Designing a minibinder against a Succinivibrionaceae pullulanase

A phenylalanine on a loop of the target offers its aromatic ring to an approaching binder, next to a lysine and a tryptophan and near a cluster of acidic side chains. This site belongs to a pullulanase from Succinivibrionaceae, and the sequence used may be one domain of the enzyme.

Target: MNSTKKMMITSVAAVFLLSSCSSNNAPVASLVPGGFSINEKAVYLRGEMNDYEVSESYRLRKDDEDTYCTVATLRADWAPYKFKFADADWSDGSNFGYRNPPGILHEGSAPVELSANSKFEEISFYPKSDGVYRFCLIKDDNRFFASVQKTSHRSLLSMAQLMKLSKAN

Starting binder, 63 residues: PIVTFIFPDGSTLEYEVDMPLTPEMLAYLERMRERLEARGGRLDPEVVRRRLRYVLAQFRKSQ

Computed backbone of the complex, before any changes:
Amino acid sequence: MNSTKKMMITSVAAVFLLSSCSSNNAPVASLVPGGFSINEKAVYLRGEMNDYEVSESYRLRKDDEDTYCTVATLRADWAPYKFKFADADWSDGSNFGYRNPPGILHEGSAPVELSANSKFEEISFYPKSDGVYRFCLIKDDNRFFASVQKTSHRSLLSMAQLMKLSKAN
Amino acid sequence: PIVTFIFPDGSTLEYEVDMPLTPEMLAYLERMRERLEARGGRLDPEVVRRRLRYVLAQFRKSQ
């Protein structure tokens, strides 16, 4: 009966890539592209699409001024997907969850405001169809927002357009 | 302490926790299990371990 998985699990799966991201020069403490405005560490999409693990394929990359994004393939029949943005260590200042409940995102919804010192406040996203979705962390002054849009060759809304939708809602 | 997950097929997963188990933590772990089961299919022990790692990491931050 207990012949199966008596496994002791050490919950550490840190993958360190010490190379500066792509063509950047040696690190200057005050100048880390994409990371300095959020924190001094890499920030990842961590959620039910990857079991909250750190993965380089889910690392947020600068997409526009103060906007950092990555993609994930989602299934509609698994909706909702709970997620956060965070560094590898869940550090204060880079552990982003919804600021105010209920933290729900639908396709085309206004961005959800985030707290950078979250504990569990996972955002729930409801994909309407199977496909690739773009998850973005948006910084606006001292405030942070999450958005999710399906990637299509038609269009993705710019940061300014998303914030206009926030006002309309 | 050790948290034991009992799967529908009777098999088990044991995970050593390096902090006291509180009722709040156990309730969150139960909700995590429910969400994993709601997706259907077999519950992969490795997925359970990864989700456990996340839950425990959040509770460590509140310690």
């Amino acid at each position: 009966m207990n012949s199966t998985k008596k496994m002791m699990i050490t919950s550490v799966a840190a993958v360190f890539l010490l190379s500066s991201c792509s063509s950047n020069n040696a690190p200057v403490a005050s100048l880390v592209p994409g990371g300095f405005s959020i924190n001094e560490k890499a920030v990842y999409l961590r959620g039910e699409m990857n079991d909250y693990e750190v993965s380089e394929s889910y690392r947020l990359r600068k997409d526009d001024e103060d906007t950092y994004c990555t993609v994930a393939t989602l299934r509609a029949d698994w909706a909702p997907y709970k997620f956060k943005f965070a560094d590898a260590d869940w550090s204060d200042g880079s552990n982003f969850g919804y600021r105010n409940p209920p933290g729900i995102l639908h396709e085309g919804s206004a961005p959800v405001e985030l707290s950078a010192n979250s504990k569990f406040e996972e955002i729930s996203f409801y994909p309407k169809s199977d496909g690739v979705y773009r998850f973005c962390l948006i910084k606006d002054d001292n405030r942070f927002f999450a958005s999710v849009q399906k990637t299509s060759h038609r269009s993705l809304l710019s940061m300014a357009q998303l914030m206009k939708l926030s006002k309309a809602n | 302490p050790i948290v034991t997950f009992i799967f529908p097929d009777g098999s088990t997963l044991e995970y050593e926790v390096d902090m006291p188990l509180t009722p709040e933590m156990l309730a969150y772990l139960e909700r995590m299990r429910e969400r994993l089961e709601a997706r259907g299919g077999r519950l992969d022990p490795e997925v359970v371990r990864r989700r456990l790692r996340y839950v425990l990491a959040q509770f460590r931050k509140s310690q």

Every structure and effect below is a model's prediction, plausible but never measured. Each mutant is compared with the reference, the best design so far, which is initially the starting binder. Substitutions are always in the binder.

1. With R50G, predicted binding holds steady. Arg50, on the binder's second helix, forms a salt bridge with the target's Asp51 and lies against Glu53, whereas glycine only grazes them. New hydrogen bonds from the binder's Tyr54 and Gln58 may offset the loss. The reference keeps Arg50.

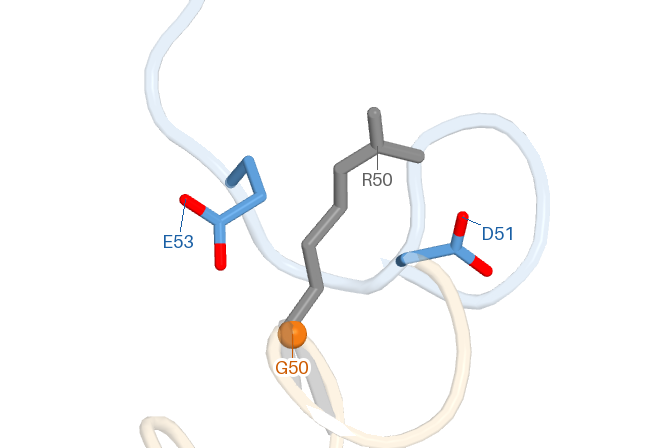
R50G beside the target's Asp51 and Glu53, with the old side chain gray, the new one orange and target residues blue. The close-ups each come from a single predicted structure, whose polar contacts are dashed; only those that persist from model to model count as bonds in the text.

2. Applied to the reference, L13F is neutral for modelled binding. Neither leucine nor phenylalanine at this position on the binder's second strand keeps a lasting contact with the target. The binder settles a little differently, and the substitution is dropped.

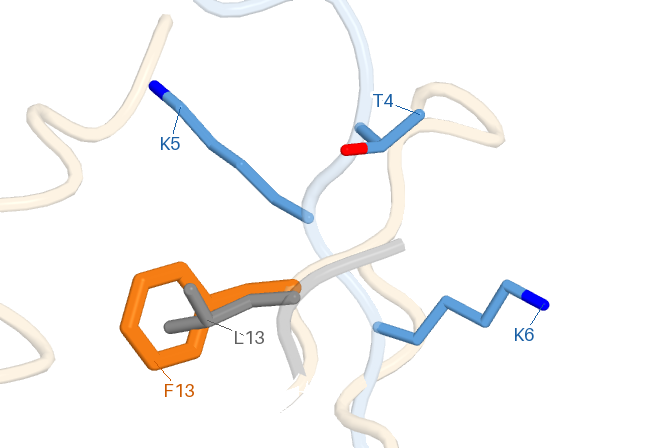
L13F with the target's Thr4, Lys5 and Lys6.

3. Once S11T+F59Y is made, the binder is expected to grip about as tightly as the reference. Position 11, on the second strand, stays out of contact. Phe59, on the second helix, rests against the target's Lys119 and Phe120, which the more polar tyrosine only brushes. The binder's Gln58 gains a hydrogen bond to the target's Lys84, perhaps compensating. Neither substitution is kept.

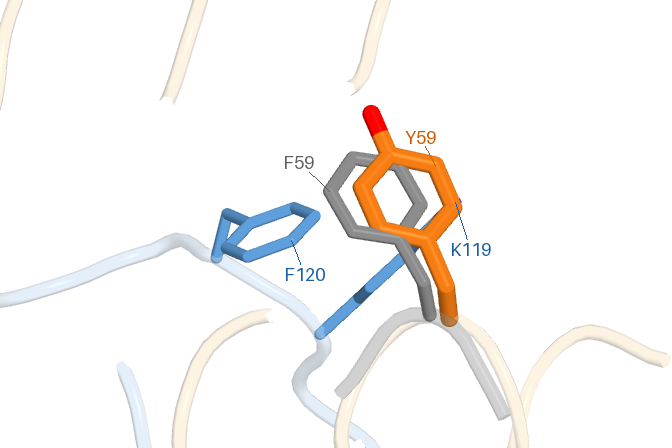
F59Y with the target's Lys119 and Phe120.

4. Checked in silico, Y15F looks like a wash. It removes a hydroxyl from a second-strand residue that has no stable contact with the target before or after. Tyr15 stays.

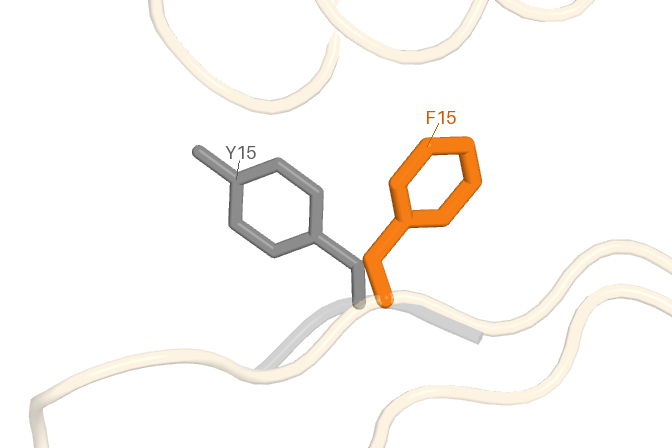
Y15F, with no target residue near enough to draw.

5. On this prediction, Y28H would make binding stronger. Tyrosine and histidine at this first-helix position both lie against the target's Phe120. The binder repositions, and its Ser62 loses a hydrogen bond to the target's Lys119. The smaller ring may fit more comfortably, although the contacts alone do not explain the gain. This mutant becomes the reference.

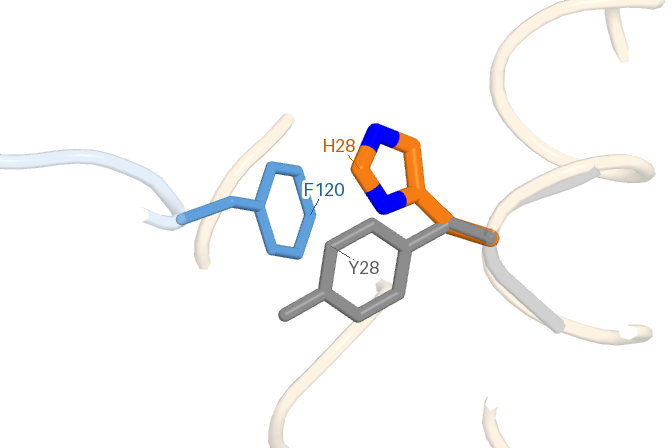
Y28H with the target's Phe120.

6. With F59N, predicted binding weakens. The short, polar asparagine gives up the ring's contact with the target's Phe120 and scarcely reaches Lys119. The binder's Tyr54 also leaves Phe120. Reduced cover of this patch may be the cost, even though the binder's Glu24 gains a salt bridge to Lys119 and His28 a hydrogen bond to the target's Glu122. Phe59 stays.

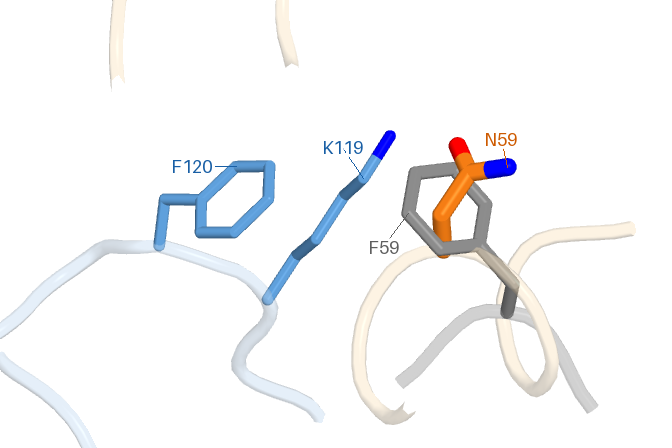
F59N with the target's Lys119 and Phe120.

7. Applied to the reference, Y15K leaves computed binding about the same. Lysine, like tyrosine, finds no lasting partner on the target. In the altered pose, the binder's first strand forms backbone hydrogen bonds with the target's Ala14, without net benefit. The substitution is not carried forward.

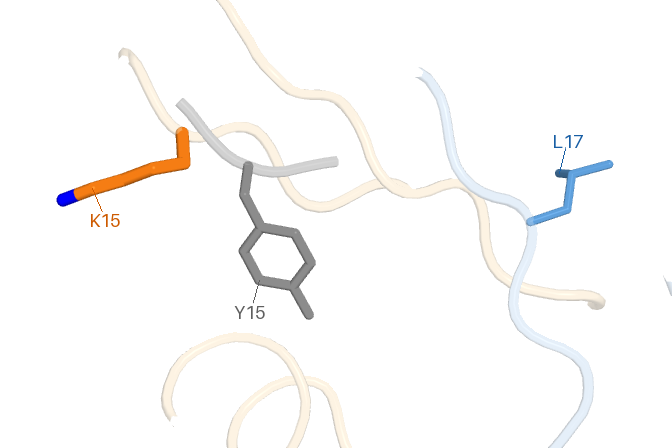
Y15K with the target's Leu17.

8. Once H28Y+S62A is made, the binder is expected to grip more loosely than the reference. The restored Tyr28 still meets the target's Phe120. Ala62, near the end of the second helix, touches the target's Lys119, where serine had no persistent contact. The decline agrees with the earlier preference for histidine at 28, but alanine's share is not isolated. Both are discarded.

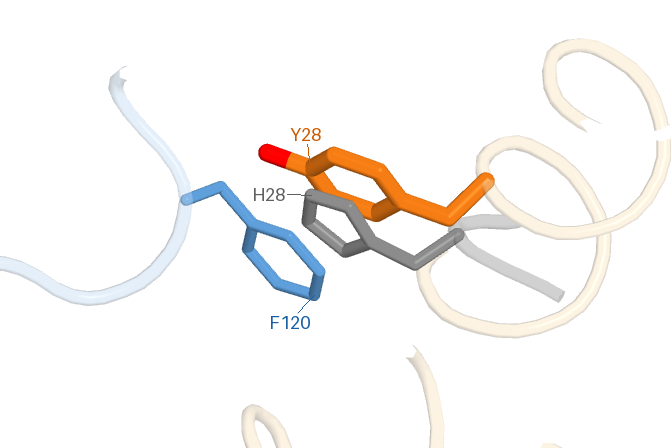
H28Y with the target's Phe120.

9. Checked in silico, E14P+R50V looks like a downgrade. Val50 still touches the target's Asp51 and Glu53 but cannot form a salt bridge, and the binder's Arg51 and Arg53 lose theirs to the target's Glu48 and Glu53, respectively. Position 14 remains out of contact, though proline could distort its strand. Since glycine was tolerated at 50, losing that arginine is unlikely to be the whole explanation. The reference stands.

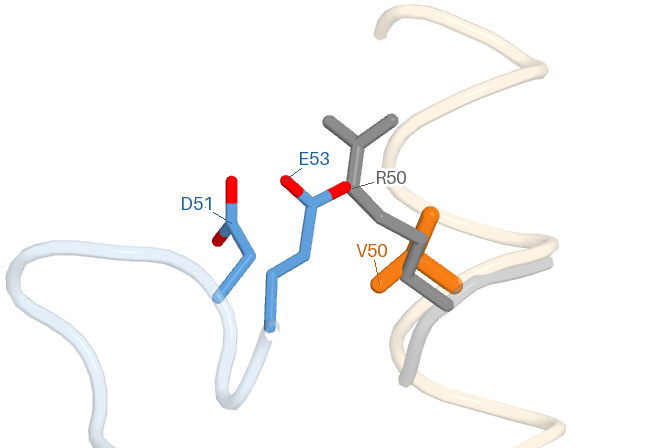
R50V with the target's Asp51 and Glu53.

10. On this prediction, H28M+R51S would make binding weaker. Methionine preserves the contact with the target's Phe120. Arg51, on the second helix, bridges the target's Glu48 and Asp51 and lies along Tyr52, and serine keeps none of this. The binder's Arg39 also loses its salt bridge to Glu48. Lost charge pairing is a plausible cause, though methionine may contribute. Neither substitution is kept.

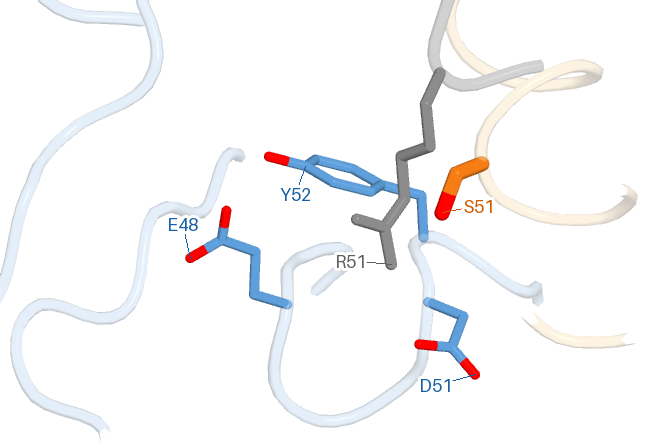
R51S with the target's Glu48, Asp51 and Tyr52.

11. With R39S+R51K, predicted binding weakens sharply. Arg39, in a binder loop, pairs with the target's Glu48 and touches Trp78 and Tyr81, while serine makes no lasting contact. Lys51 retains a salt bridge to Glu48 but loses the target's Asp51 and Tyr52. Arginine's broad, flat guanidinium group can engage several partners at once, which lysine's amine probably cannot match here. The two effects cannot be separated, and both arginines stay.

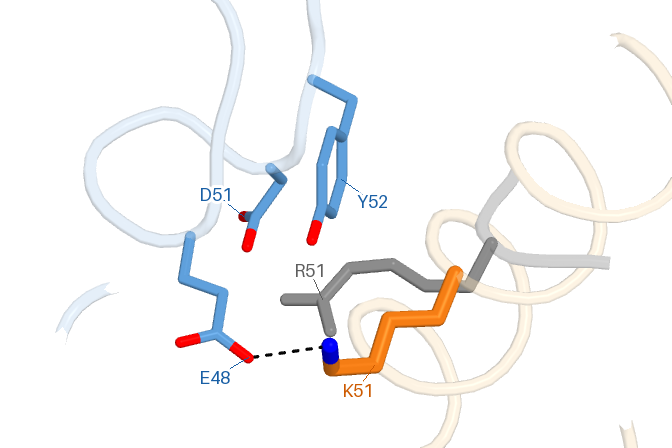
R51K with the target's Glu48, Asp51 and Tyr52.

12. Applied to the reference, T4Q is predicted to be binding-neutral. Thr4, on the binder's first strand, only skims the target's Thr10, while Gln4 hydrogen-bonds to it backbone to backbone. Such a bond does not require a particular side chain, which may explain why glutamine adds nothing evident. The reference is unchanged.

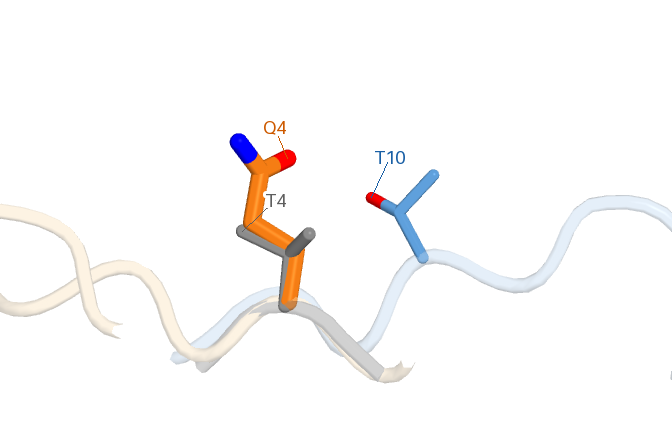
T4Q with the target's Thr10.

13. Once G40P+F59Q is made, the binder is expected to grip more tightly than the reference. Gly40, in the loop, has no stable partner, whereas proline nestles against the target's Asp77 and Trp78. Proline rings suit aromatic surfaces and also stiffen loops. Gln59 only grazes the target's Lys119 and Phe120, and the binder's Tyr54 again leaves Phe120, so cover of that patch cannot be decisive on its own. The binder's Glu37 and Gln58 gain contacts with the target's Met7 and Lys84, respectively. Proline is an appealing explanation, but the credit belongs to the pair. Both join His28 in the new reference.

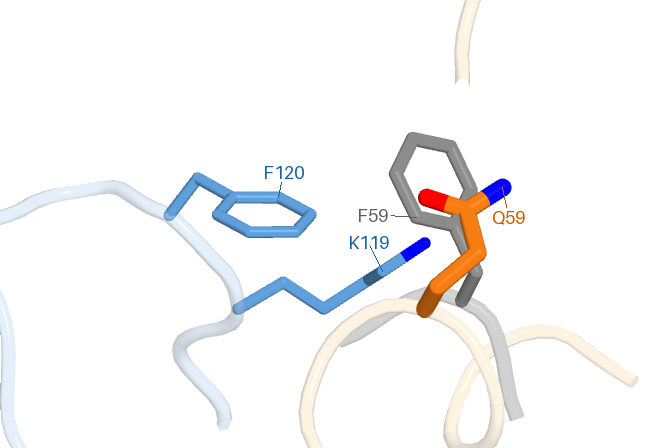
F59Q with the target's Lys119 and Phe120.

14. Checked in silico, V47A+R51N looks like a large downgrade. Val47, on the second helix, leans on the target's Asp51, which alanine hardly reaches. Asn51 hydrogen-bonds to that aspartate, but arginine's salt bridges are gone, along with its contacts to the target's Glu48 and Tyr52. The binder's Arg53 also loses its bridge to the target's Glu53. A short, neutral amide seems a poor match for this acidic patch. Neither substitution is kept.

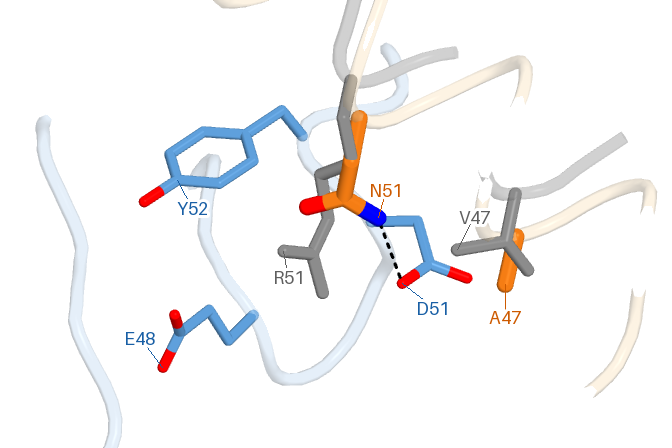
R51N and V47A with the target's Glu48, Asp51 and Tyr52.

15. On this prediction, R51N alone would make binding weaker. Asparagine again offers a hydrogen bond to the target's Asp51 in place of salt bridges, and the binder's Arg50 and Arg53 lose their bridges too. This isolates position 51 and suggests that its arginine steadies the neighbouring charge pairs. The decline is smaller than with V47A included, so Val47 probably helps, at least when Arg51 is absent. The reference stands.

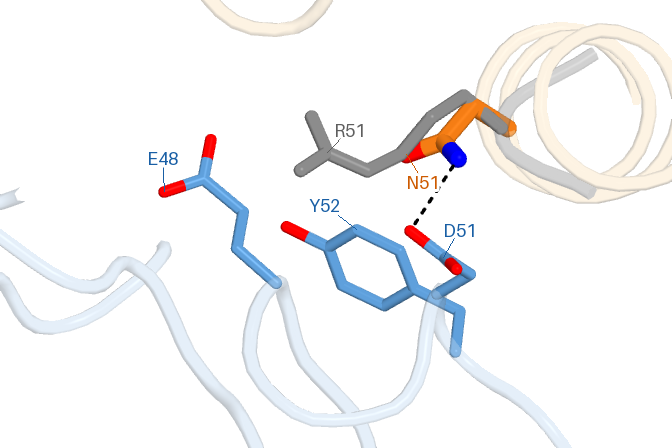
R51N with the target's Glu48, Asp51 and Tyr52.

16. With R31D+R50G, predicted binding falls steeply. Arg31, on the first helix, has no lasting contact, and aspartate only brushes the target's Lys82. Gly50 again gives up the salt bridge to the target's Asp51. The binder's Arg51 loses its close fit against that aspartate, and Pro40 leaves the target's Trp78. R50G was neutral in the starting binder, so the cause may be the added negative charge facing an acidic site, the combination or the changed background. Both are discarded.

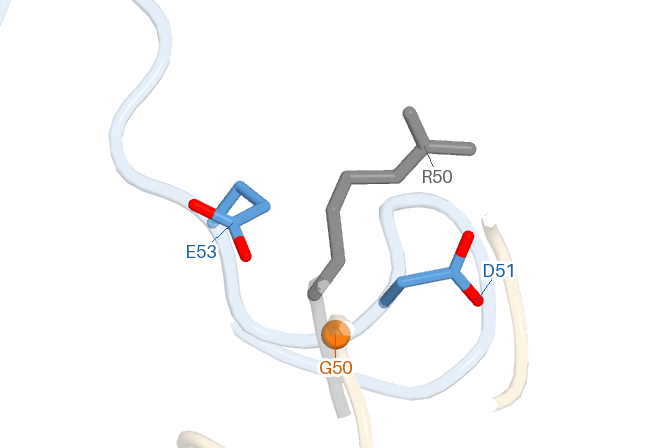
R50G with the target's Asp51 and Glu53.

The best design overall is mutant 13. It carries Y28H+G40P+F59Q, is predicted to bind better than the starting binder, and has a confidently modelled interface.

Final binder: PIVTFIFPDGSTLEYEVDMPLTPEMLAHLERMRERLEARPGRLDPEVVRRRLRYVLAQQRKSQ

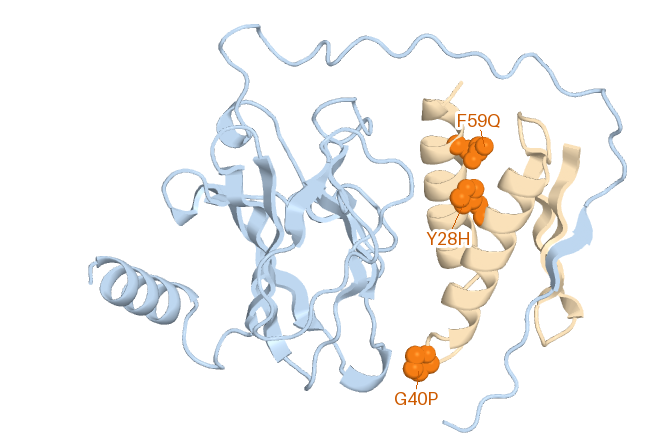
The final complex, with the target pale blue, the binder pale orange and side chains that differ from the start as orange spheres.

For the target's acidic patch, the predictions favor a row of binder arginines. Arg51 has the clearest support: it spans the target's Glu48, Asp51 and Tyr52, and every mutant replacing it is predicted to bind less well. The binder's Arg35, Arg39, Arg50 and Arg53 add salt bridges, with the nonpolar Val47 alongside, although Arg50 can be spared in the starting design.

Around the target's Phe120, the models prefer histidine to tyrosine at binder position 28 and do not require an aromatic at 59. Glutamine there is favored together with Pro40, which meets the target's Trp78. The binder's Tyr54, Gln58 and Lys61 combine hydrogen bonds with contact against the target's Trp90, but their replacement is untested. The binder's first strand pairs through its backbone with the target's N-terminal segment, and the single substitutions at 4, 13 and 15 make little predicted difference.

The predictions argue against shortening or neutralizing Arg51 and against asparagine alone at 59. Stripping Arg39, introducing Asp31 and placing proline in the second strand also call for caution, though each is seen only alongside another substitution.